# Designing a minibinder for an oomycete helitron helicase-like protein

The target is a helitron helicase-like domain-containing protein from Oomycota.

Target sequence: MERMLDAFKTNITPAQAMKLFTAPKDAKRSWPYHYMYLVAISEATGSSADYLVLNNIVLYASPQLRTVLMAKVDQSRTDYLQHAEELAHFAQSAREQLPAQGDAELP

Starting binder sequence: SSPAEVALFEKGGRFTLPIIAKALAKNPDAKEYARALIERYKEDANDPDLPSPEKKEILKRQIKKIESLL

Computed backbone of the complex, before any changes:
Amino acid sequence: MERMLDAFKTNITPAQAMKLFTAPKDAKRSWPYHYMYLVAISEATGSSADYLVLNNIVLYASPQLRTVLMAKVDQSRTDYLQHAEELAHFAQSAREQLPAQGDAELP
Amino acid sequence: SSPAEVALFEKGGRFTLPIIAKALAKNPDAKEYARALIERYKEDANDPDLPSPEKKEILKRQIKKIESLL
């Protein structure tokens, strides 16, 4: 929360925000927290970047879960934030259920 | 890597391209997103800890596809 507010208050540029959409999730943070962080970044750009939130959740937030999340993503959906939120909750459940397996399962 | 893992990895690349194209159409800073993504893919392709030569070749092809949008 405070780091997200600090980034927002330090006048993050749209270009800097775009780079944040390629960054991994902080390992200390939950997936729902990471989702809300990405939403805050999207709002800070002054434009809807909902598709970039989804893209981060699926591909860049956790290389360890990328293959599993790619198996669940539905490319036909255009409700990007709802889809991303559902995937974040799925990822959180997968992490909690199999934390040691999650660490060892990904390439 | 299994053929199934390689196929899912390639699906990720196909998922990303429409996202980049949409961003480039809507946001003047989307070139920075595309360039950052290219840099991330280059790092992954050259990481000695990353998986199979098949996945590395997929990354190289995705880089070229992203570059073609710029």
């Amino acid at each position: 929360m405070e780091r997200m507010l600090d980034a927002f208050k330090t006048n993050i540029t749209p270009a800097q925000a775009m780079k944040l959409f390629t960054a991994p999730k902080d390992a200390k943070r939950s997936w729902p927290y990471h989702y809300m962080y990405l939403v805050a970044i999207s709002e800070a750009t002054g434009s809807s970047a909902d598709y970039l939130v989804l893209n981060n959740i699926v591909l860049y937030a956790s290389p360890q879960l990328r293959t599993v999340l790619m198996a669940k993503v539905d490319q036909s959906r255009t409700d990007y934030l709802q889809h991303a939120e559902e995937l974040a909750h799925f990822a959180q459940s997968a992490r909690e259920q199999l934390p040691a397996q999650g660490d060892a399962e990904l390439p | 890597s299994s053929p199934a893992e390689v196929a899912l990895f390639e699906k990720g690349g196909r998922f990303t391209l429409p996202i980049i194209a949409k961003a480039l159409a809507k946001n003047p800073d989307a070139k920075e997103y595309a360039r950052a993504l290219i840099e991330r893919y280059k790092e992954d392709a050259n990481d000695p800890d990353l998986p199979s030569p098949e996945k590395k070749e997929i990354l190289k092809r995705q880089i070229k596809k992203i570059e073609s949008l710029l």

All structures and effects described here come from computational prediction rather than measurement.

## The binder's first two helices and nearby loops

What happens when the starting binder receives K26->E, D29->A and R40->H? The variant comes out behind in the prediction. Binder R40 hydrogen-bonds to the backbone of target T22, which the shorter histidine may not reach, while K26 and D29 make little contact. The variant has no reliable pose, so this explanation is tentative.

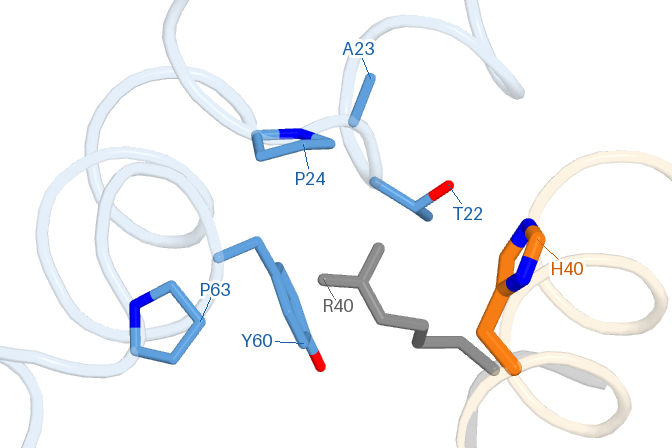
R40->H overlaid on the earlier pose near target T22 and Y60, with the old side chain gray, the new one orange and target residues blue. Throughout, dashed lines are the polar contacts of just the one model drawn; the description keeps to bonds found in a majority of the models.

How do K11->L, F15->L and P51->L fare? They are predicted to diminish binding, and the placement is uncertain. Binder K11 touches target M70 and P51 has no steady partner, but F15 lies against target N55, V58, L59, M70, V73 and Q75. Leucine may cover too little of that broad patch.

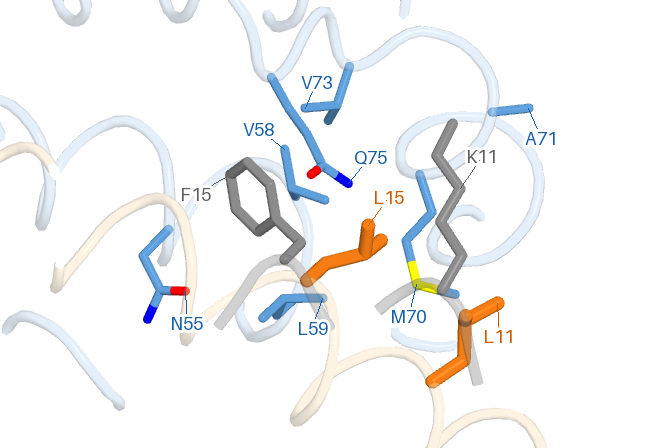
F15->L and K11->L beside target V58, L59, M70 and V73.

What about K11->L alone? It is predicted to be neutral, though its pose is unreliable. Leucine could plausibly replace lysine's carbon chain against target M70. The previous loss therefore probably involves the other replacements.

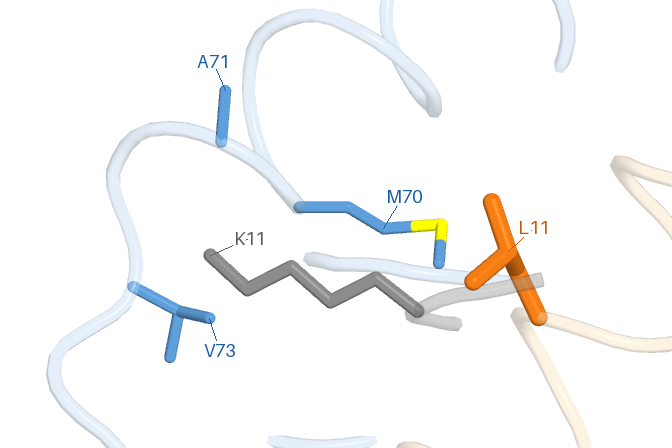
K11->L near target M70, A71 and V73.

What follows from D29->P, E32->F and R40->Q? The set is computed to be unfavorable, with no dependable pose. Binder D29 grazes target P14 and M18, and E32 rests on target A15. Glutamine may miss R40's bond to the target backbone, but the three effects cannot be separated.

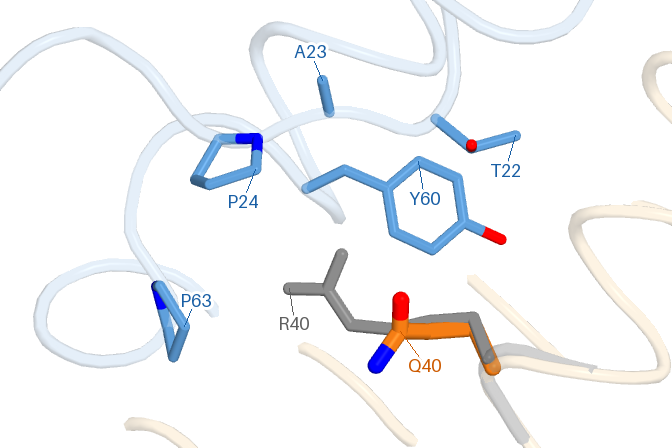
R40->Q overlaid on the earlier pose near target T22 and Y60.

How does the binder respond to T16->Y, D29->M and Y33->I? This variant is expected to reduce affinity and cannot be placed reliably. Binder T16 and D29 make only glancing contacts, whereas Y33 meets target M18, F21, T22 and L52 and hydrogen-bonds to N55. Losing its ring and hydroxyl is a plausible cost.

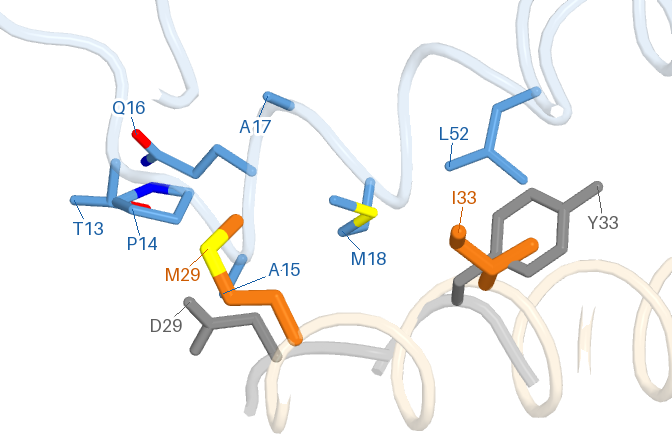
Y33->I and D29->M overlaid on the earlier pose near target P14, M18 and L52.

What do K11->Y, D29->I and P51->L do together? They are predicted to be deleterious. Of the original binder residues, only K11 has a steady partner, target M70, and the new pose is uncertain. The contacts do not explain the loss.

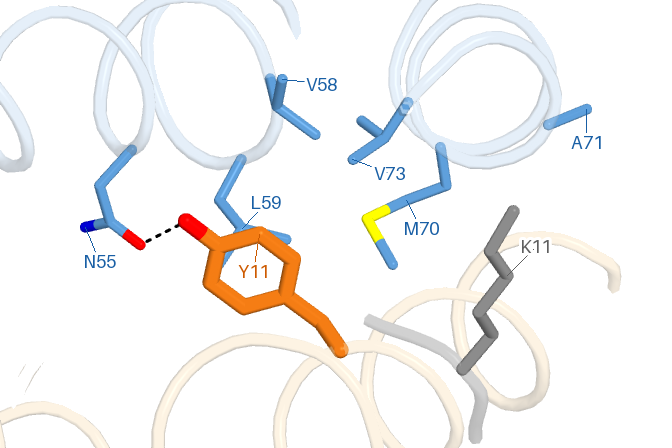
K11->Y near target M70, A71 and V73.

Where do R14->N, A23->L and Y41->R leave the design? It falls behind in the prediction, without a trustworthy pose. Binder R14 only brushes target Q75, but A23 sits against target Y51, where leucine might crowd. Replacing binder Y41 may also disrupt its hydrogen bond to target Y60.

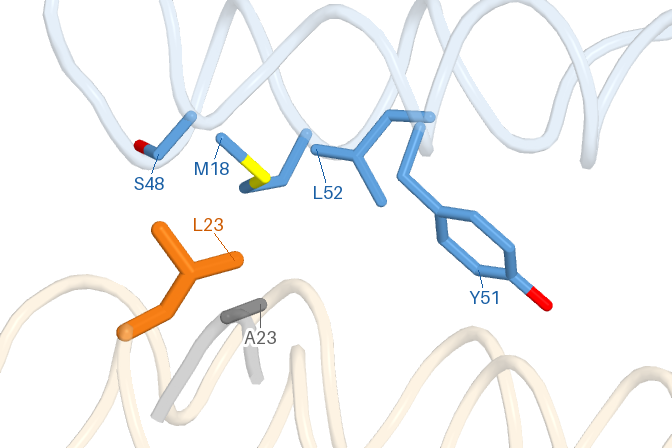
A23->L near target Y51 and L52.

What is the effect of G12->V, P18->R and K65->F? The combination is predicted to boost binding and becomes the current lead. Binder G12 scarcely reaches the target, while V12 packs against target L59 and R66. Where P18 grazed target Q75, R18 rests against it and forms a hydrogen bond. Position 65 has no steady contact either way.

Elsewhere, binder T16 gains contact with target N55, D29 with S47, and Y33 hydrogen-bonds to T45. Valine's added surface and the removal of a helix-breaking proline could both help, but no replacement can take sole credit.

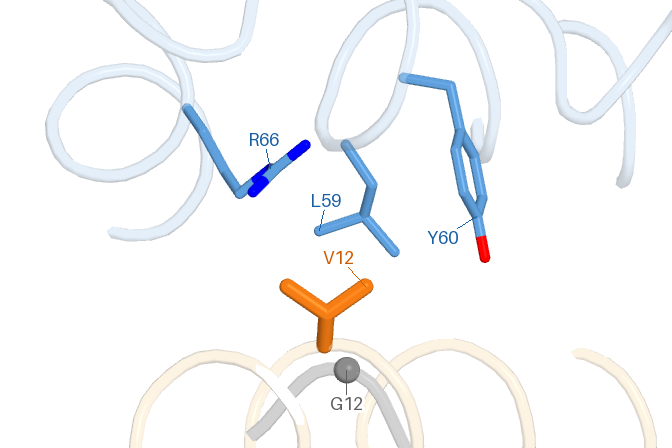
G12->V near target L59, Y60 and R66, with the old binder overlaid on the new pose.

## Position 33 and the third helix

How does Y33->L affect the current lead? It is predicted to be strongly deleterious, leaving no reliable pose. Binder Y33 now contacts target P14, M18, T45, A49 and L52 and hydrogen-bonds to T45 and S47. Leucine is hydrophobic but shorter, and its side chain cannot form those bonds.

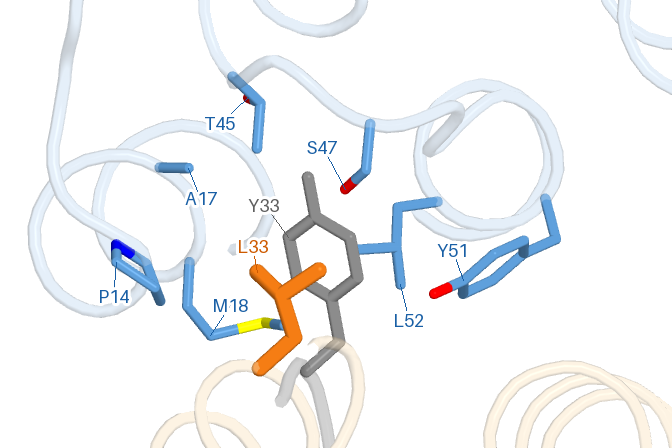
Y33->L among target P14, M18, T45 and L52.

What does Q62->F do? The prediction is essentially unchanged, and the current lead stays. Neither side chain, on the binder's third helix, touches the target steadily, so the added ring apparently has nothing to bury against.

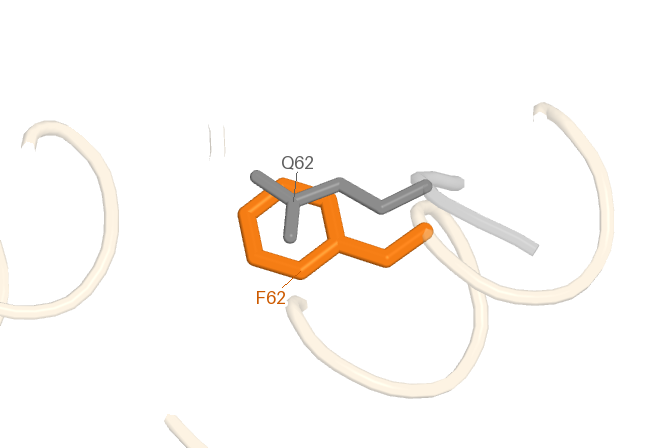
Q62->F, with no target residue close enough to draw.

And Y33->E? It comes out far behind in the prediction, again with an uncertain pose. Glutamate can accept hydrogen bonds, but it would bring charge to the largely nonpolar patch around target P14, M18 and L52. Together with the leucine result, this suggests a need for tyrosine's broad ring, perhaps along with its hydroxyl.

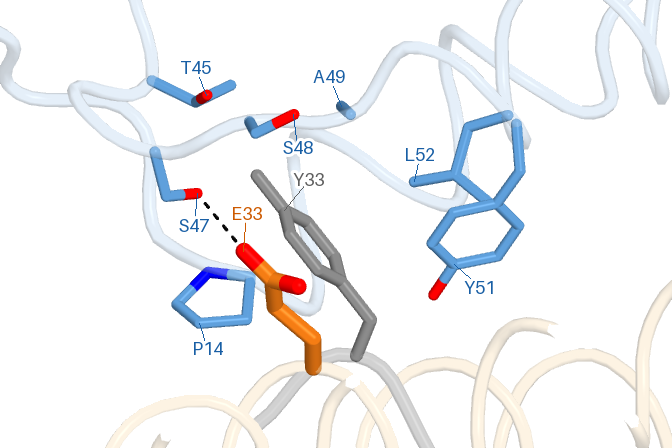
Y33->E near target P14, T45, S47 and L52.

## The target surface from M18 to Y80

What results from V12->A, K22->N and L37->Y? They are expected to reduce affinity sharply, and the variant has no dependable placement. Shrinking binder V12 may sacrifice contact with target L59 and R66, and shortening K22 may break its bond to the target's Q75 backbone. Tyrosine could also be too bulky where binder L37 meets target M18.

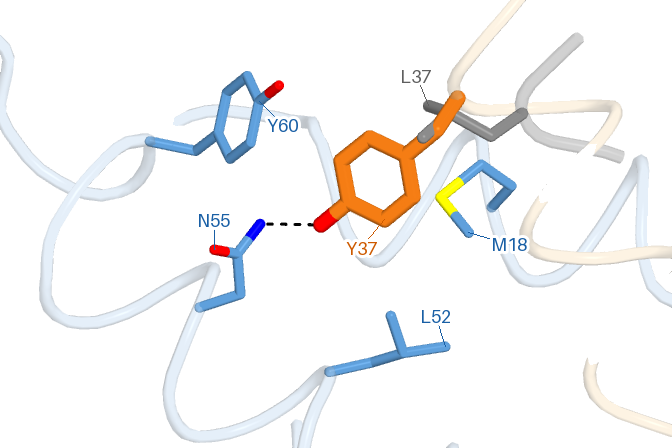
L37->Y near target M18, L52, N55 and Y60.

How do F15->L, I20->V and E32->S compare with the current lead? They are computed to be highly unfavorable, with an unresolved pose. Binder I20 skims target Y51 and L52, and E32 touches P14. Binder F15 spans target V58, L59, M70, V73 and Q75, making its lost ring a likely cause, though both variants with F15->L carry other replacements.

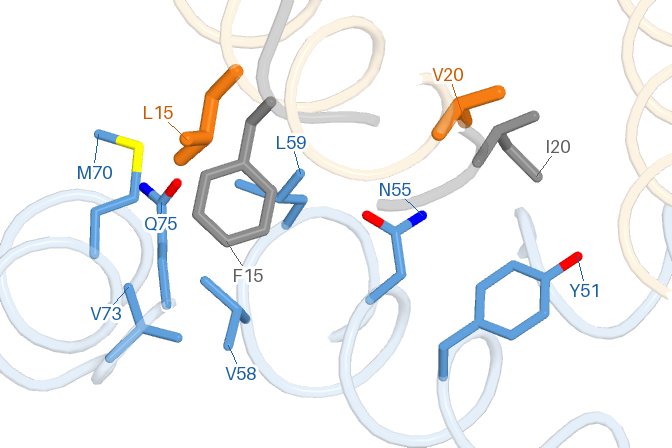
F15->L and I20->V near target Y51, V58, L59 and V73.

What does T16->I change? It is expected to enhance affinity greatly, and this variant becomes the current lead. Binder T16 touches and hydrogen-bonds to target N55. Isoleucine gives up the bond but packs against both L54 and N55, suggesting that nonpolar bulk is worth more here.

The pose also shifts. Binder E5 gains a hydrogen bond to target T67, and L8 meets M70 and A71. Binder V12 leaves target R66, F15 leaves L59, and R18 loses a hydrogen bond to Q75, although it bonds to that residue's backbone in the new pose. The gain may partly reflect this repositioning.

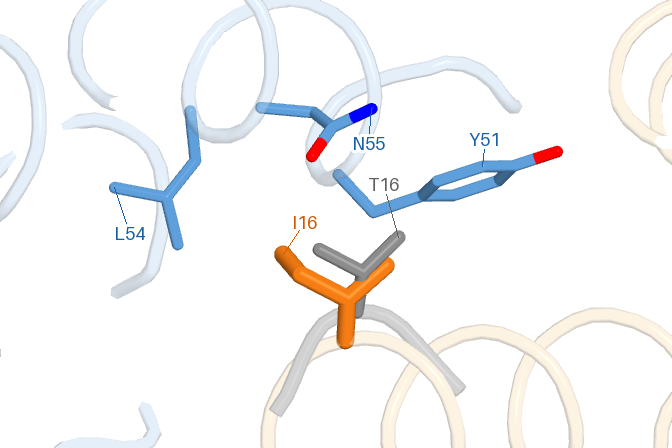
T16->I near target Y51, L54 and N55, with the old binder overlaid on the new pose.

What comes of L8->K, R18->E and A34->S? The trio is predicted to diminish binding severely. Binder K8 keeps leucine's contacts with target M70 and A71, but brings charge to a nonpolar spot. Binder E18 loses arginine's bond to the target's Q75 backbone, and S34 loses a faint contact with Y51.

Binder I16 also leaves target L54, and Y41 loses a hydrogen bond to N55. New bonds from the binder's K11 backbone to target Q75 and from Y33 to T45 apparently do not compensate.

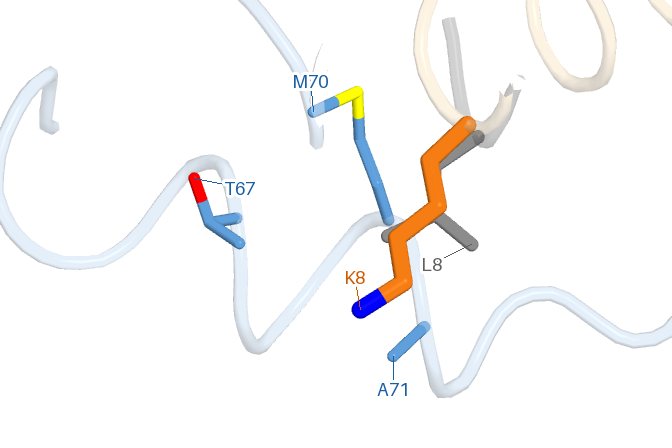
L8->K beside target T67, M70 and A71.

How about L8->F, I19->M and R40->F? This variant lands far behind in the prediction and lacks a reliable pose. Binder L8 fits against target M70 and A71, and I19 against Y51 and Y80, so new shapes could disturb either fit. Phenylalanine also cannot make R40's hydrogen bonds to target T22, though the cost cannot be assigned to one replacement.

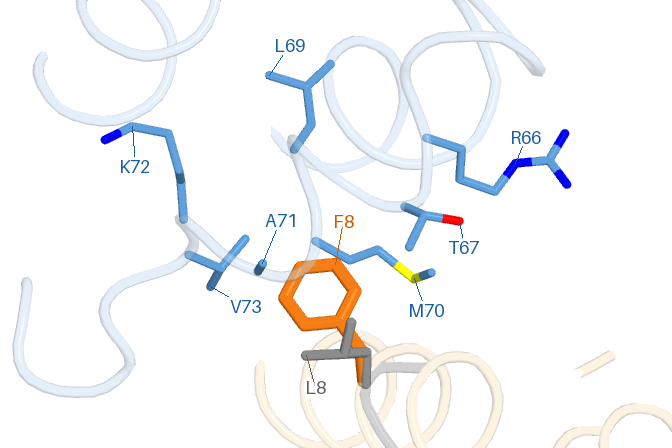
L8->F overlaid on the earlier pose near target T67, M70 and A71.

What is the outcome of A36->F? It is computed to be very unfavorable. The ring keeps alanine's contact with target M18 and adds A15, but binder F9 loses target L59 and Y41 loses its bond to N55. The extra bulk may lever the binder away from better contacts.

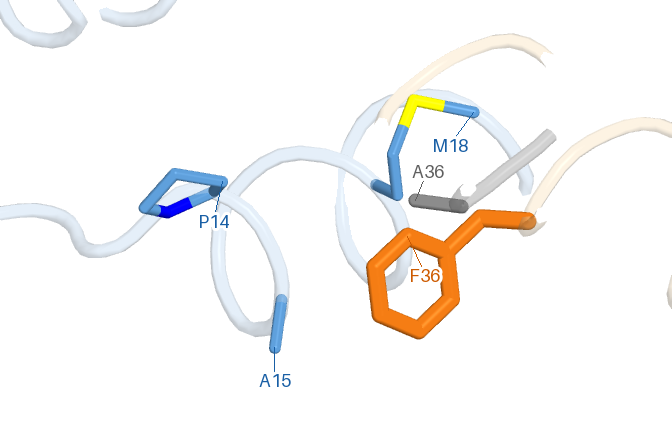
A36->F beside target P14, A15 and M18.

What happens with F15->M? It is predicted to weaken binding markedly. Binder F15 lies against target L54, V73, D74, Q75 and Y80, whereas methionine only grazes L54. Binder Y41 also loses its bond to target N55. A flexible chain seems unable to fill the space as a flat ring does.

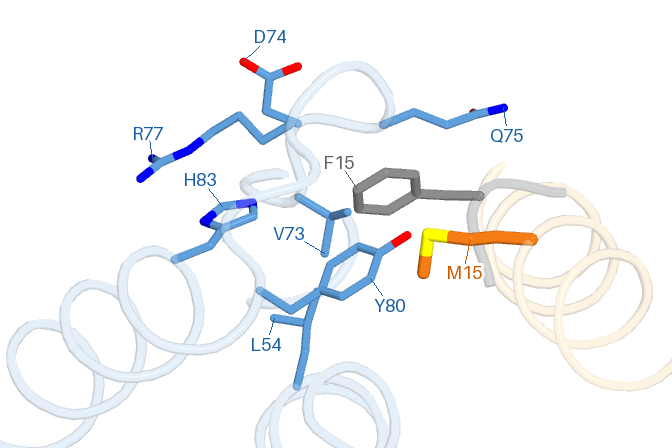
F15->M near target L54, V73, Q75 and Y80.

## What this target wants from a binder

The best design carries G12->V, T16->I, P18->R and K65->F. It comes out far ahead of the start in the prediction, with a confidently modelled interface.

Final binder sequence: SSPAEVALFEKVGRFILRIIAKALAKNPDAKEYARALIERYKEDANDPDLPSPEKKEILKRQIKFIESLL

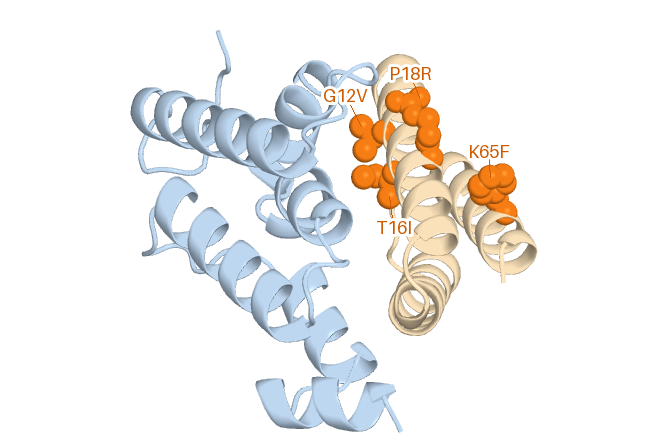
The final complex, with the target pale blue, the binder pale orange and side chains that differ from the start as orange spheres.

On the binder's first helix, the predictions favor a hydrophobic face. The clearest evidence supports I16 against target L54 and N55, and the aromatic F15 against L54, V73 and Y80. Binder L8, F9 and V12 cover the target's L59 and M70 region, while I19, I20 and A23 meet Y51. At the edge, binder R18 bonds to the target's Q75 backbone, although V12 and R18 are never tested alone.

On the second helix, the predictions favor tyrosine at 33, against target P14, T45 and L52, and a small residue at 36, against M18. Binder R40, Y41 and D44 supply hydrogen bonds to target T22, N55 and Y60, respectively, with no separate test of their value.

The replacements to avoid, on these predictions, are those that remove the rings at binder positions 15 and 33 or add bulk at 36. Every variant lacking R40 also falls behind, though always with other changes. An added ring at binder position 62, away from the interface, brings no predicted benefit.